# Antibody substitutions against a Nocardiaceae helix-turn-helix transcriptional regulator

Target sequence: MATRTKKNRPPTRRKEVWMRVKDGGQIRRWRKQKHFSQRELAYLVRRTQSTIYLIETGKLTSITEDLGVAIAARLDVPWEDLFDAHEVEFMPAVAHAARSKSQPISA

Starting antibody Fv (heavy chain H:, light chain L:, each numbered sequentially): VH: EVQLQQSGPELVKPGASVKISCKTSGYVFTIYYIYWVKQSLGKSLEWIGGNDIDTDKITYKQFFKGKATLTVDKSSSTAYMELRSLTSEDSAVYYCARNNLDEPYVFAFWGQGTSVTVSS VL: DIVMTQSQKFMSTSVGDRVSVTCKSSQNIKDLVAWYQQKPGQSPKALIYSASYRFSGVPDHFTGSGSGTDFTLTISNVQSADLAEYFCQQYINESSTFGGGTKLEIK

Modelled complex:
């Protein structure tokens, strides 16, 4: 959980957090080590078999933090070994166009 | 409140080029893919190509290589598709679309479409 | 290229009926199929992903099924608002392809 103070705030800055898959092949190896089918792992992380397939084959590399943490938890591997976490702040809509800047989150 | 706002209709002559914009809002532009889709009158949808904006990887359907050029301006959260050497076969509605993080290649959000008419 | 075939180009039905729109792929695509609804004069709207999962806000009278090469979108208790064209899409590879579409008419 990121640190934040909730008091009389100015217009809210929002944080978007996502994860980048380092190596889908490593995820496949750990899944097989756990004797999970792609369908079983997908069920355990509340996604689809196709999502696991696309992650393992390198076709899906940008995923939600929730999915990345859930996969790591089910495979019993620290999430930092499987994913790089990213965070960006942006201002929600104001009279002018909103802008954002992506930056990695320290593990 | 994810929005993909496309540029207006285009009426152009054969041989010309057109550049369609897709201005996005309500989300972080760089962490999603932007896809482009063609729909000719009375015909199905055709995937043209996609841009993985975070990695700058661009993929085109083979038929559209040389016809379409996909670019982005990250500072304005806007994607572009340029169509060149236009013919009457290029007359269509063109859409931009965005995926969801965990479902790549699925077109979860769509722009309103940009009509391109090539008058001969 | 993977060819997606929707053999029925037009279907006519009545309010309250059950109708099935079929889609066949030229090769095994697992469950990597999406379905879209396009009402006259509108952009396509995503209905189903991963063969059987509804997008948020999609009514539960839309049901997707199938795997491998044969896929079905079933519309139970058809309503007048379901007047639209329906497209299947394979997305096992980056080079995504769509079926030819099925226009549903409500009489």

All structures and binding effects described here are computed predictions rather than measurements.

## Variant 1

Q: H:Ile31, in CDR-H1, packs on the target's Trp18. With H:p.Ile31Arg, is predicted binding tightened or loosened?

A: Tightened, by the look of it, and this variant becomes the current lead. H:Arg31 keeps the packing, forms a salt bridge with target Glu16, and hydrogen-bonds with Ser62 and the Val17 backbone. The pose shifts, letting H:Tyr33 bond to the target's Thr61 backbone. A long, positive side chain probably suits this strand because it reaches both the aromatic ring and the acid.

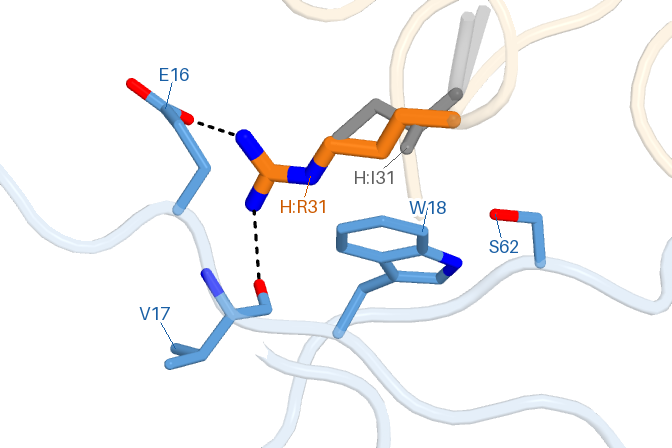
H:p.Ile31Arg with target Glu16, Val17, Trp18 and Ser62, showing the old side chain in gray, the new in orange and target residues in blue. These views use one predicted model apiece and draw its polar contacts as dashes; the description keeps to bonds found in a majority of the models.

## Variant 2

Q: L:Asp31 (CDR-L1) grazes target Gln49, and L:Asn93 (CDR-L3) grazes Lys59. Is a variant with L:p.Asp31Glu and L:p.Asn93Arg predicted to bind less well than the current lead?

A: No, about as well, so the lead stays. L:Glu31 gains a salt bridge with target Arg39 and L:Ile92 a backbone hydrogen bond to Lys59, which L:Arg93 only brushes. These gains may be too exposed to matter, or offset by placing arginine near lysine.

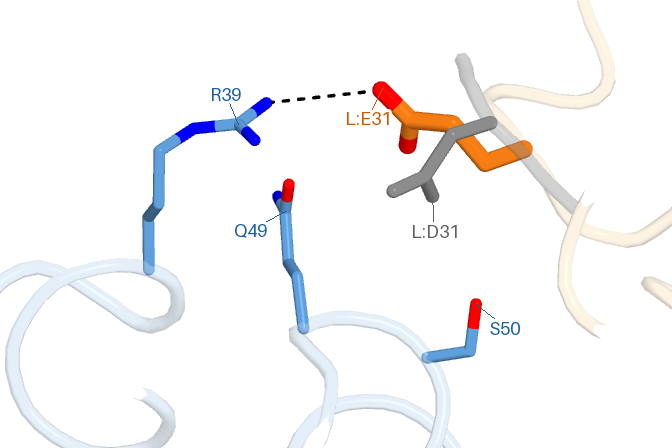
L:p.Asp31Glu with target Arg39, Gln49 and Ser50.

## Variant 3

Q: In CDR-H1, H:Gly26 lightly touches target Arg14 and Phe90, and H:Thr30 brushes Trp18. Would adopting H:p.Gly26Val and H:p.Thr30Asp improve predicted binding?

A: No, it is a large setback, and both are dropped. The complex cannot be modelled with confidence, so contacts offer no explanation. Branched valine might strain the loop, or aspartate might be unwelcome near the target's Trp18 and Glu16.

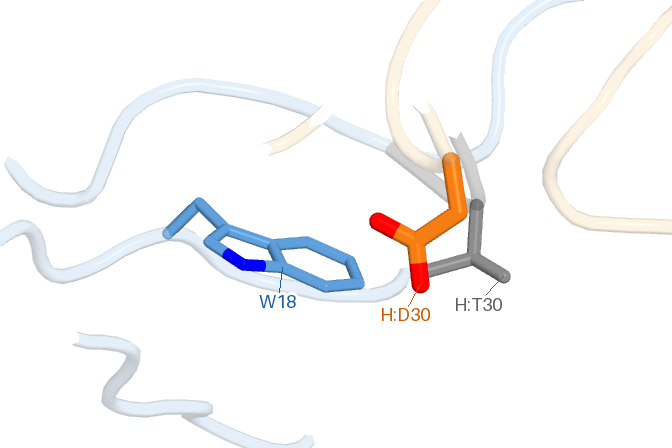
H:p.Thr30Asp with target Trp18.

## Variant 4

Q: In CDR-L1, L:Lys30 skims target Gln38 and Gln49, while L:Leu32 packs on the helix residues Ser50 and Tyr53. If we introduce L:p.Lys30Gln and L:p.Leu32Ile, should we expect the binder to improve?

A: Yes, improvement is expected, and both are carried forward. L:Gln30 hydrogen-bonds to target Gln49 and packs on Tyr53, while L:Ile32 keeps leucine's contacts. A neutral amide plausibly fits this helix face better than lysine, though the two substitutions are not tested separately.

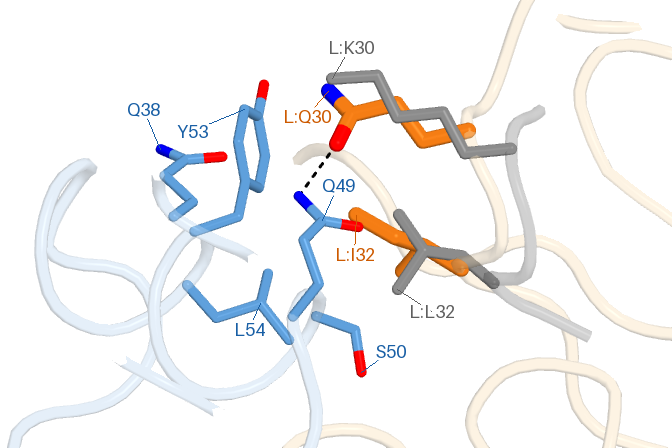
L:p.Leu32Ile and L:p.Lys30Gln with target Gln38, Gln49, Ser50, Tyr53 and Leu54.

## Variant 5

Q: H:Gly26 sits at the fringe of the target's Phe90. Does H:p.Gly26Ser tighten or loosen modelled binding?

A: Seemingly neither, and glycine stays. Serine only brushes target Arg14 and Phe90, while elsewhere H:Pro104 picks up packing on Lys59. The position apparently has room for a small side chain but little use for it.

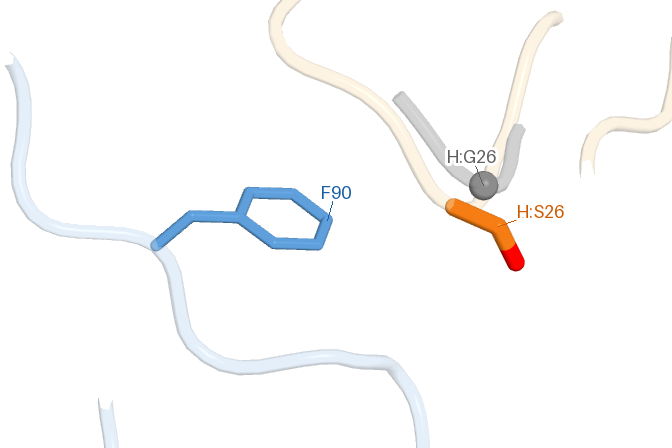
H:p.Gly26Ser with target Phe90.

## Variant 6

Q: H:Tyr33 (CDR-H1) hydrogen-bonds to target Thr61, and H:Asp54 (CDR-H2) forms a salt bridge with Arg20. Is a variant with H:p.Tyr33Ala and H:p.Asp54Gln predicted to bind less well than the current lead?

A: No, just as well, and the lead is unchanged. H:Ala33 has no lasting contact, and H:Arg31 loses its backbone bond to target Ser62. H:Gln54 trades the salt bridge for hydrogen bonds to target Trp18 and His86. Either these compensate, or the lost contacts contribute little.

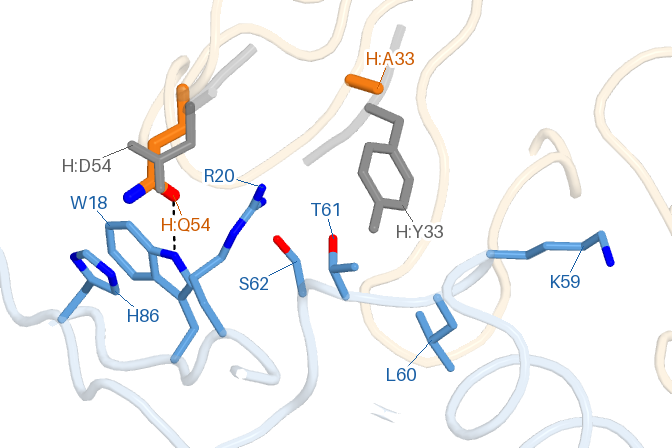
H:p.Asp54Gln and H:p.Tyr33Ala with target residues including Trp18, Arg20, Thr61 and His86.

## Variant 7

Q: H:Glu103, in CDR-H3, makes only glancing contact with target Leu60. Would replacing the current lead with the H:p.Glu103Leu variant improve predicted binding?

A: Yes, and it takes over as lead. Leucine is just as peripheral, but other packing appears: H:Arg31 on target Glu16, H:Tyr33 on Ser62 and H:Leu101 on Trp18. Meanwhile, H:Asp102 loses a backbone bond to target Thr51, and L:Gln30 slips off Tyr53. The benefit seems indirect, perhaps because shedding an unpaired charge lets the loop settle.

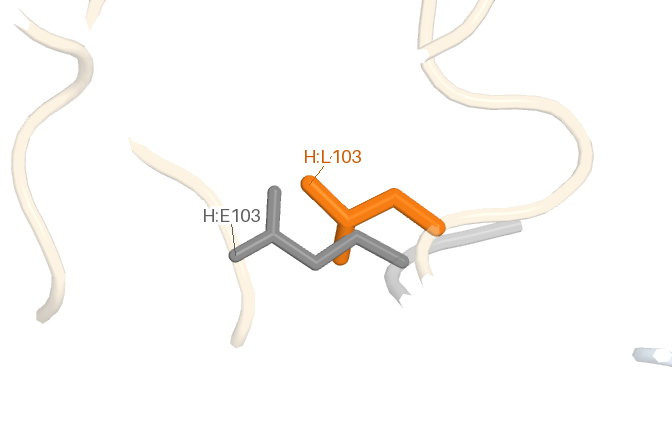
H:p.Glu103Leu, with no target residue near enough to draw.

## Variant 8

Q: H:Thr55 (CDR-H2) brushes target Arg20, while L:Glu94 (CDR-L3) packs on Lys59 and forms a salt bridge with it. Should we expect H:p.Thr55Ser with L:p.Glu94Ser to improve the binder?

A: No, expect no meaningful change, and neither is kept. Each serine only skims the same target residue. Losing the salt bridge appears to cost little, possibly because water competes well for a flexible loop lysine.

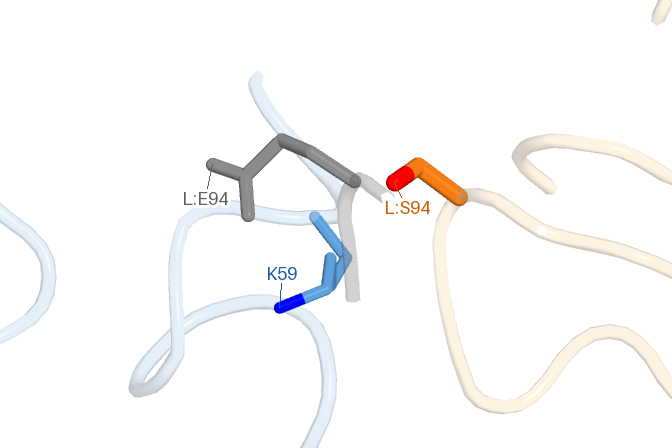
L:p.Glu94Ser with target Lys59.

## Variant 9

Q: H:Asp102, in CDR-H3, forms a salt bridge with target Arg47, hydrogen-bonds to Ser62 and Thr64, and packs on Ile63, Thr64 and Leu67. With H:p.Asp102Gly, is predicted binding tightened or loosened?

A: Greatly loosened, by the look of it, so aspartate stays. Glycine retains only the backbone-to-backbone bond with target Ser62. H:Arg31 and H:Tyr33 also lose contacts with that serine, and H:Arg31 stops packing on Glu16. The acidic side chain likely anchors the loop and steadies the surrounding interface.

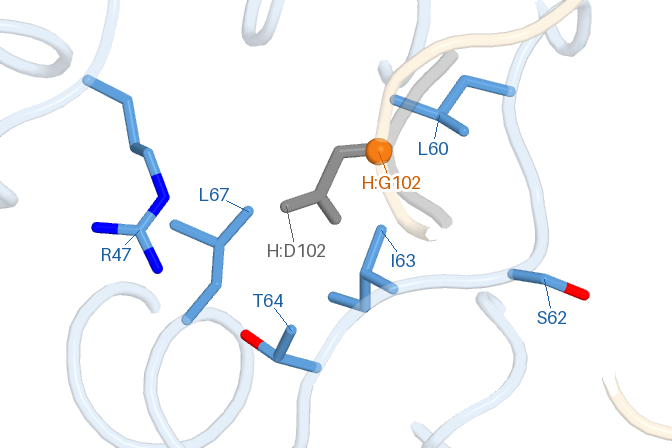
H:p.Asp102Gly with target Arg47, Leu60, Ser62, Ile63, Thr64 and Leu67.

## Variant 10

Q: H:Thr30 lies at the edge of the target's Trp18. Is the H:p.Thr30Ser variant predicted to bind less well than the current lead?

A: No, about equally well, and threonine remains. Serine makes the same faint contact, suggesting that threonine's methyl group does little here.

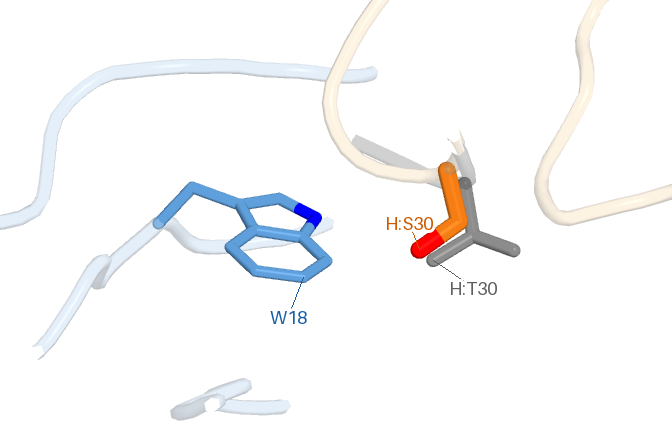
H:p.Thr30Ser with target Trp18.

## Variant 11

Q: H:Arg31 engages target Glu16, Val17, Trp18 and Ser62, while H:Asp102 holds Arg47, Ser62 to Thr64, and Leu67. Would a variant with H:p.Arg31Lys and H:p.Asp102Glu improve on the current lead in the predictions?

A: Yes, and both substitutions are kept. H:Lys31 preserves the Glu16 salt bridge and Trp18 packing but gives up the hydrogen bonds, and H:Glu102 reproduces aspartate's contacts. L:Gln30 regains target Tyr53, while H:Tyr33 leaves Ser62. The contacts do not clearly explain the gain, though the new side chain lengths may allow the same charges a more comfortable fit.

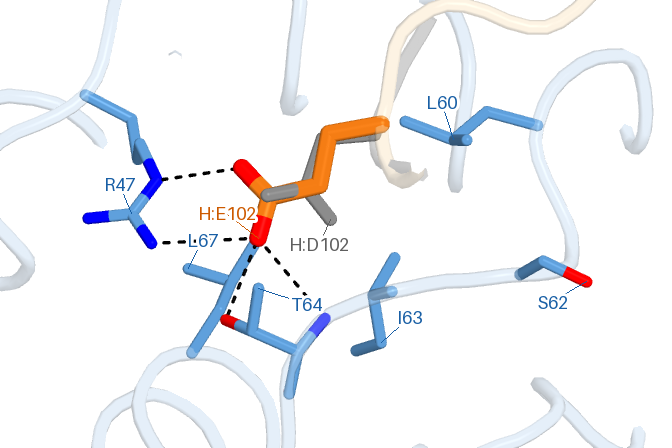
H:p.Asp102Glu with target Arg47, Leu60, Ser62, Ile63, Thr64 and Leu67.

## Variant 12

Q: L:Gln30 bonds to target Gln49 and packs on Tyr53, and L:Ile32 rests on Ser50, Tyr53 and Leu54. If we introduce L:p.Gln30Ile and L:p.Ile32Asp, should we expect the binder to improve?

A: No, expect a steep decline, and the lead stands. L:Ile30 merely brushes target Gln49, and L:Asp32 offers only a hydrogen bond to Ser50. The pose shifts, adding heavy-chain contacts with target Thr61 and Arg20 but losing others, including H:Val28 on Phe90. Reversing the polar and nonpolar positions probably mismatches the helix face, although neither substitution can be blamed alone.

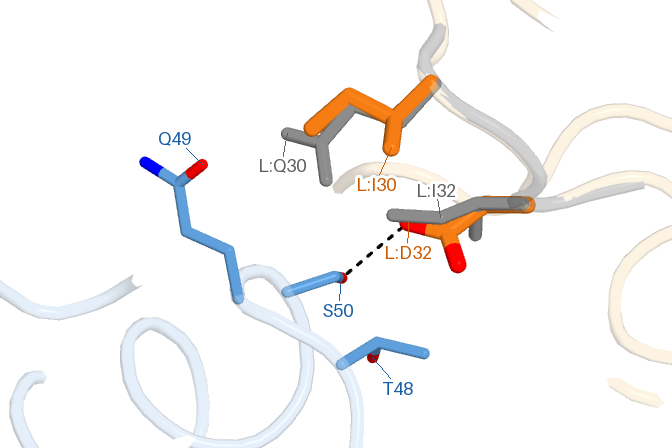
L:p.Ile32Asp and L:p.Gln30Ile with target Thr48, Gln49 and Ser50, the old binder being overlaid on the new pose.

## Variant 13

Q: H:Glu102 pairs with target Arg47, besides hydrogen-bonding and packing along the Ser62 to Leu67 stretch. Does H:p.Glu102Gln tighten or loosen computed binding?

A: It appears to loosen it, so glutamate stays. Glutamine keeps the hydrogen bonds and packing, and adds target Leu60, but cannot form the salt bridge. Since the shape hardly changes, the charge itself probably matters. Glycine's larger penalty in variant 9 suggests that the other contacts count too.

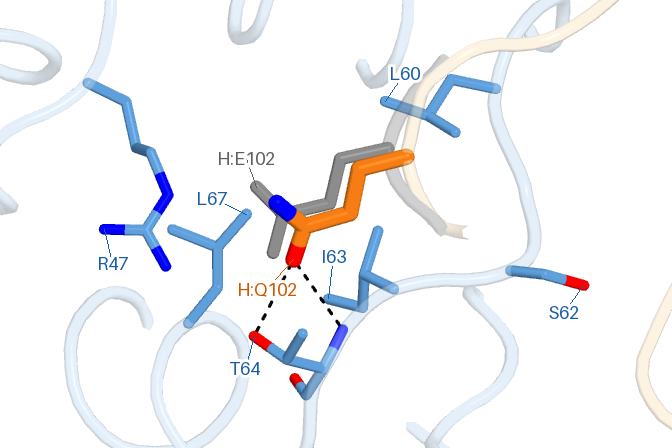
H:p.Glu102Gln with target Arg47, Leu60, Ser62, Ile63, Thr64 and Leu67.

## Variant 14

Q: H:Tyr27 (CDR-H1) grazes target Phe90, and L:Ile92 (CDR-L3) packs on Tyr53. Is a variant with H:p.Tyr27Thr and L:p.Ile92Val predicted to bind less well than the current lead?

A: Yes, less well, and it is set aside. H:Thr27 remains marginal, while L:Val92 only skims target Leu54 and Lys59. L:Gln30 also loses Tyr53, and L:Ile32 loses Leu54. Valine may be too short to support this cluster, though losing the tyrosine could also unsettle CDR-H1.

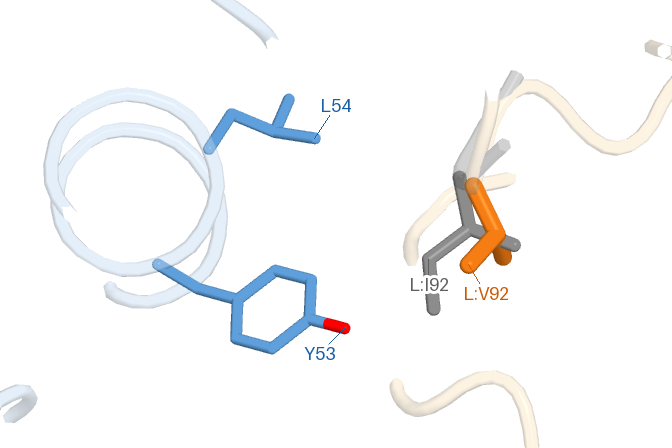
L:p.Ile92Val with target Tyr53 and Leu54.

## Variant 15

Q: H:Tyr33 hydrogen-bonds to target Thr61, and H:Tyr105 (CDR-H3) brushes Lys59. Would adopting H:p.Tyr33Glu and H:p.Tyr105Leu improve predicted binding?

A: Yes, an improvement, and both are carried forward. Neither new residue contacts the target consistently, and H:Pro104 loses its packing on Lys59, so the contacts do not account for the result. Added negative charge might suit this basic target, or the smaller side chains might ease the loops' fit.

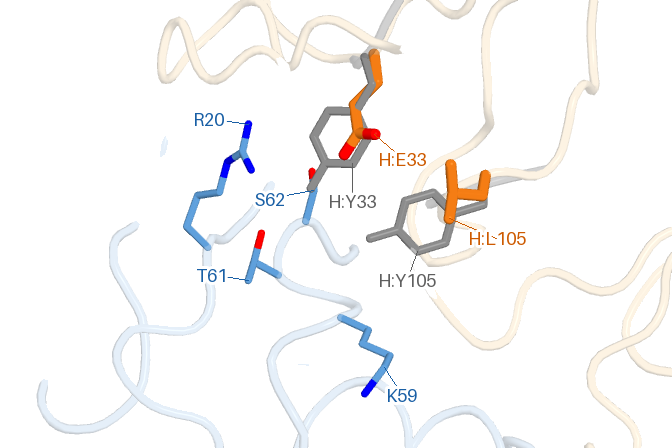
H:p.Tyr33Glu and H:p.Tyr105Leu with target Arg20, Lys59, Thr61 and Ser62.

## What this target wants from a binder

Variant 15 is the best overall, predicted to bind far better than the start and with a confidently modelled interface. It carries H:p.Ile31Lys, H:p.Tyr33Glu, H:p.Asp102Glu, H:p.Glu103Leu, H:p.Tyr105Leu, L:p.Lys30Gln and L:p.Leu32Ile.

Final sequence: VH: EVQLQQSGPELVKPGASVKISCKTSGYVFTKYEIYWVKQSLGKSLEWIGGNDIDTDKITYKQFFKGKATLTVDKSSSTAYMELRSLTSEDSAVYYCARNNLELPLVFAFWGQGTSVTVSS VL: DIVMTQSQKFMSTSVGDRVSVTCKSSQNIQDIVAWYQQKPGQSPKALIYSASYRFSGVPDHFTGSGSGTDFTLTISNVQSADLAEYFCQQYINESSTFGGGTKLEIK

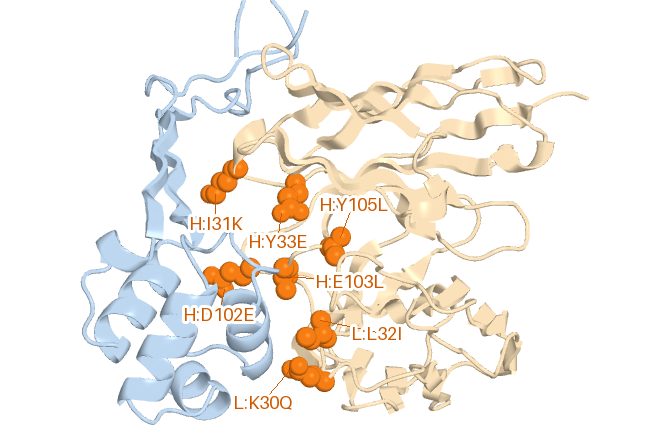
The final complex, with the target in pale blue, the binder in pale orange and side chains that differ from the start as orange spheres.

The clearest preference in the predictions is for an acid at H:102, pairing with target Arg47 and hydrogen-bonding to Thr64. Beside it, H:Leu101 and H:Pro104 pack on the target's Leu60 to Thr64 loop, and leucine is favored over glutamate at H:103.

On the target's strands, the predictions favor a long, positive residue at H:31 that spans Glu16 and Trp18. H:Val28 covers Val88 and Phe90, and H:Asp52 and H:Asp54 pair with Arg20, though none of these three is tested alone. On the target's helix, the favored arrangement is an amide at L:30 for Gln49, with isoleucines at L:32 and L:92 against Tyr53.

The predictions argue against neutralizing or removing the H:102 side chain. They also disfavor three combinations: isoleucine at L:30 with aspartate at L:32, valine at H:26 with aspartate at H:30, and threonine at H:27 with valine at L:92. Variants that gain or lose peripheral salt bridges, as with target Arg39 and Lys59, show little predicted change.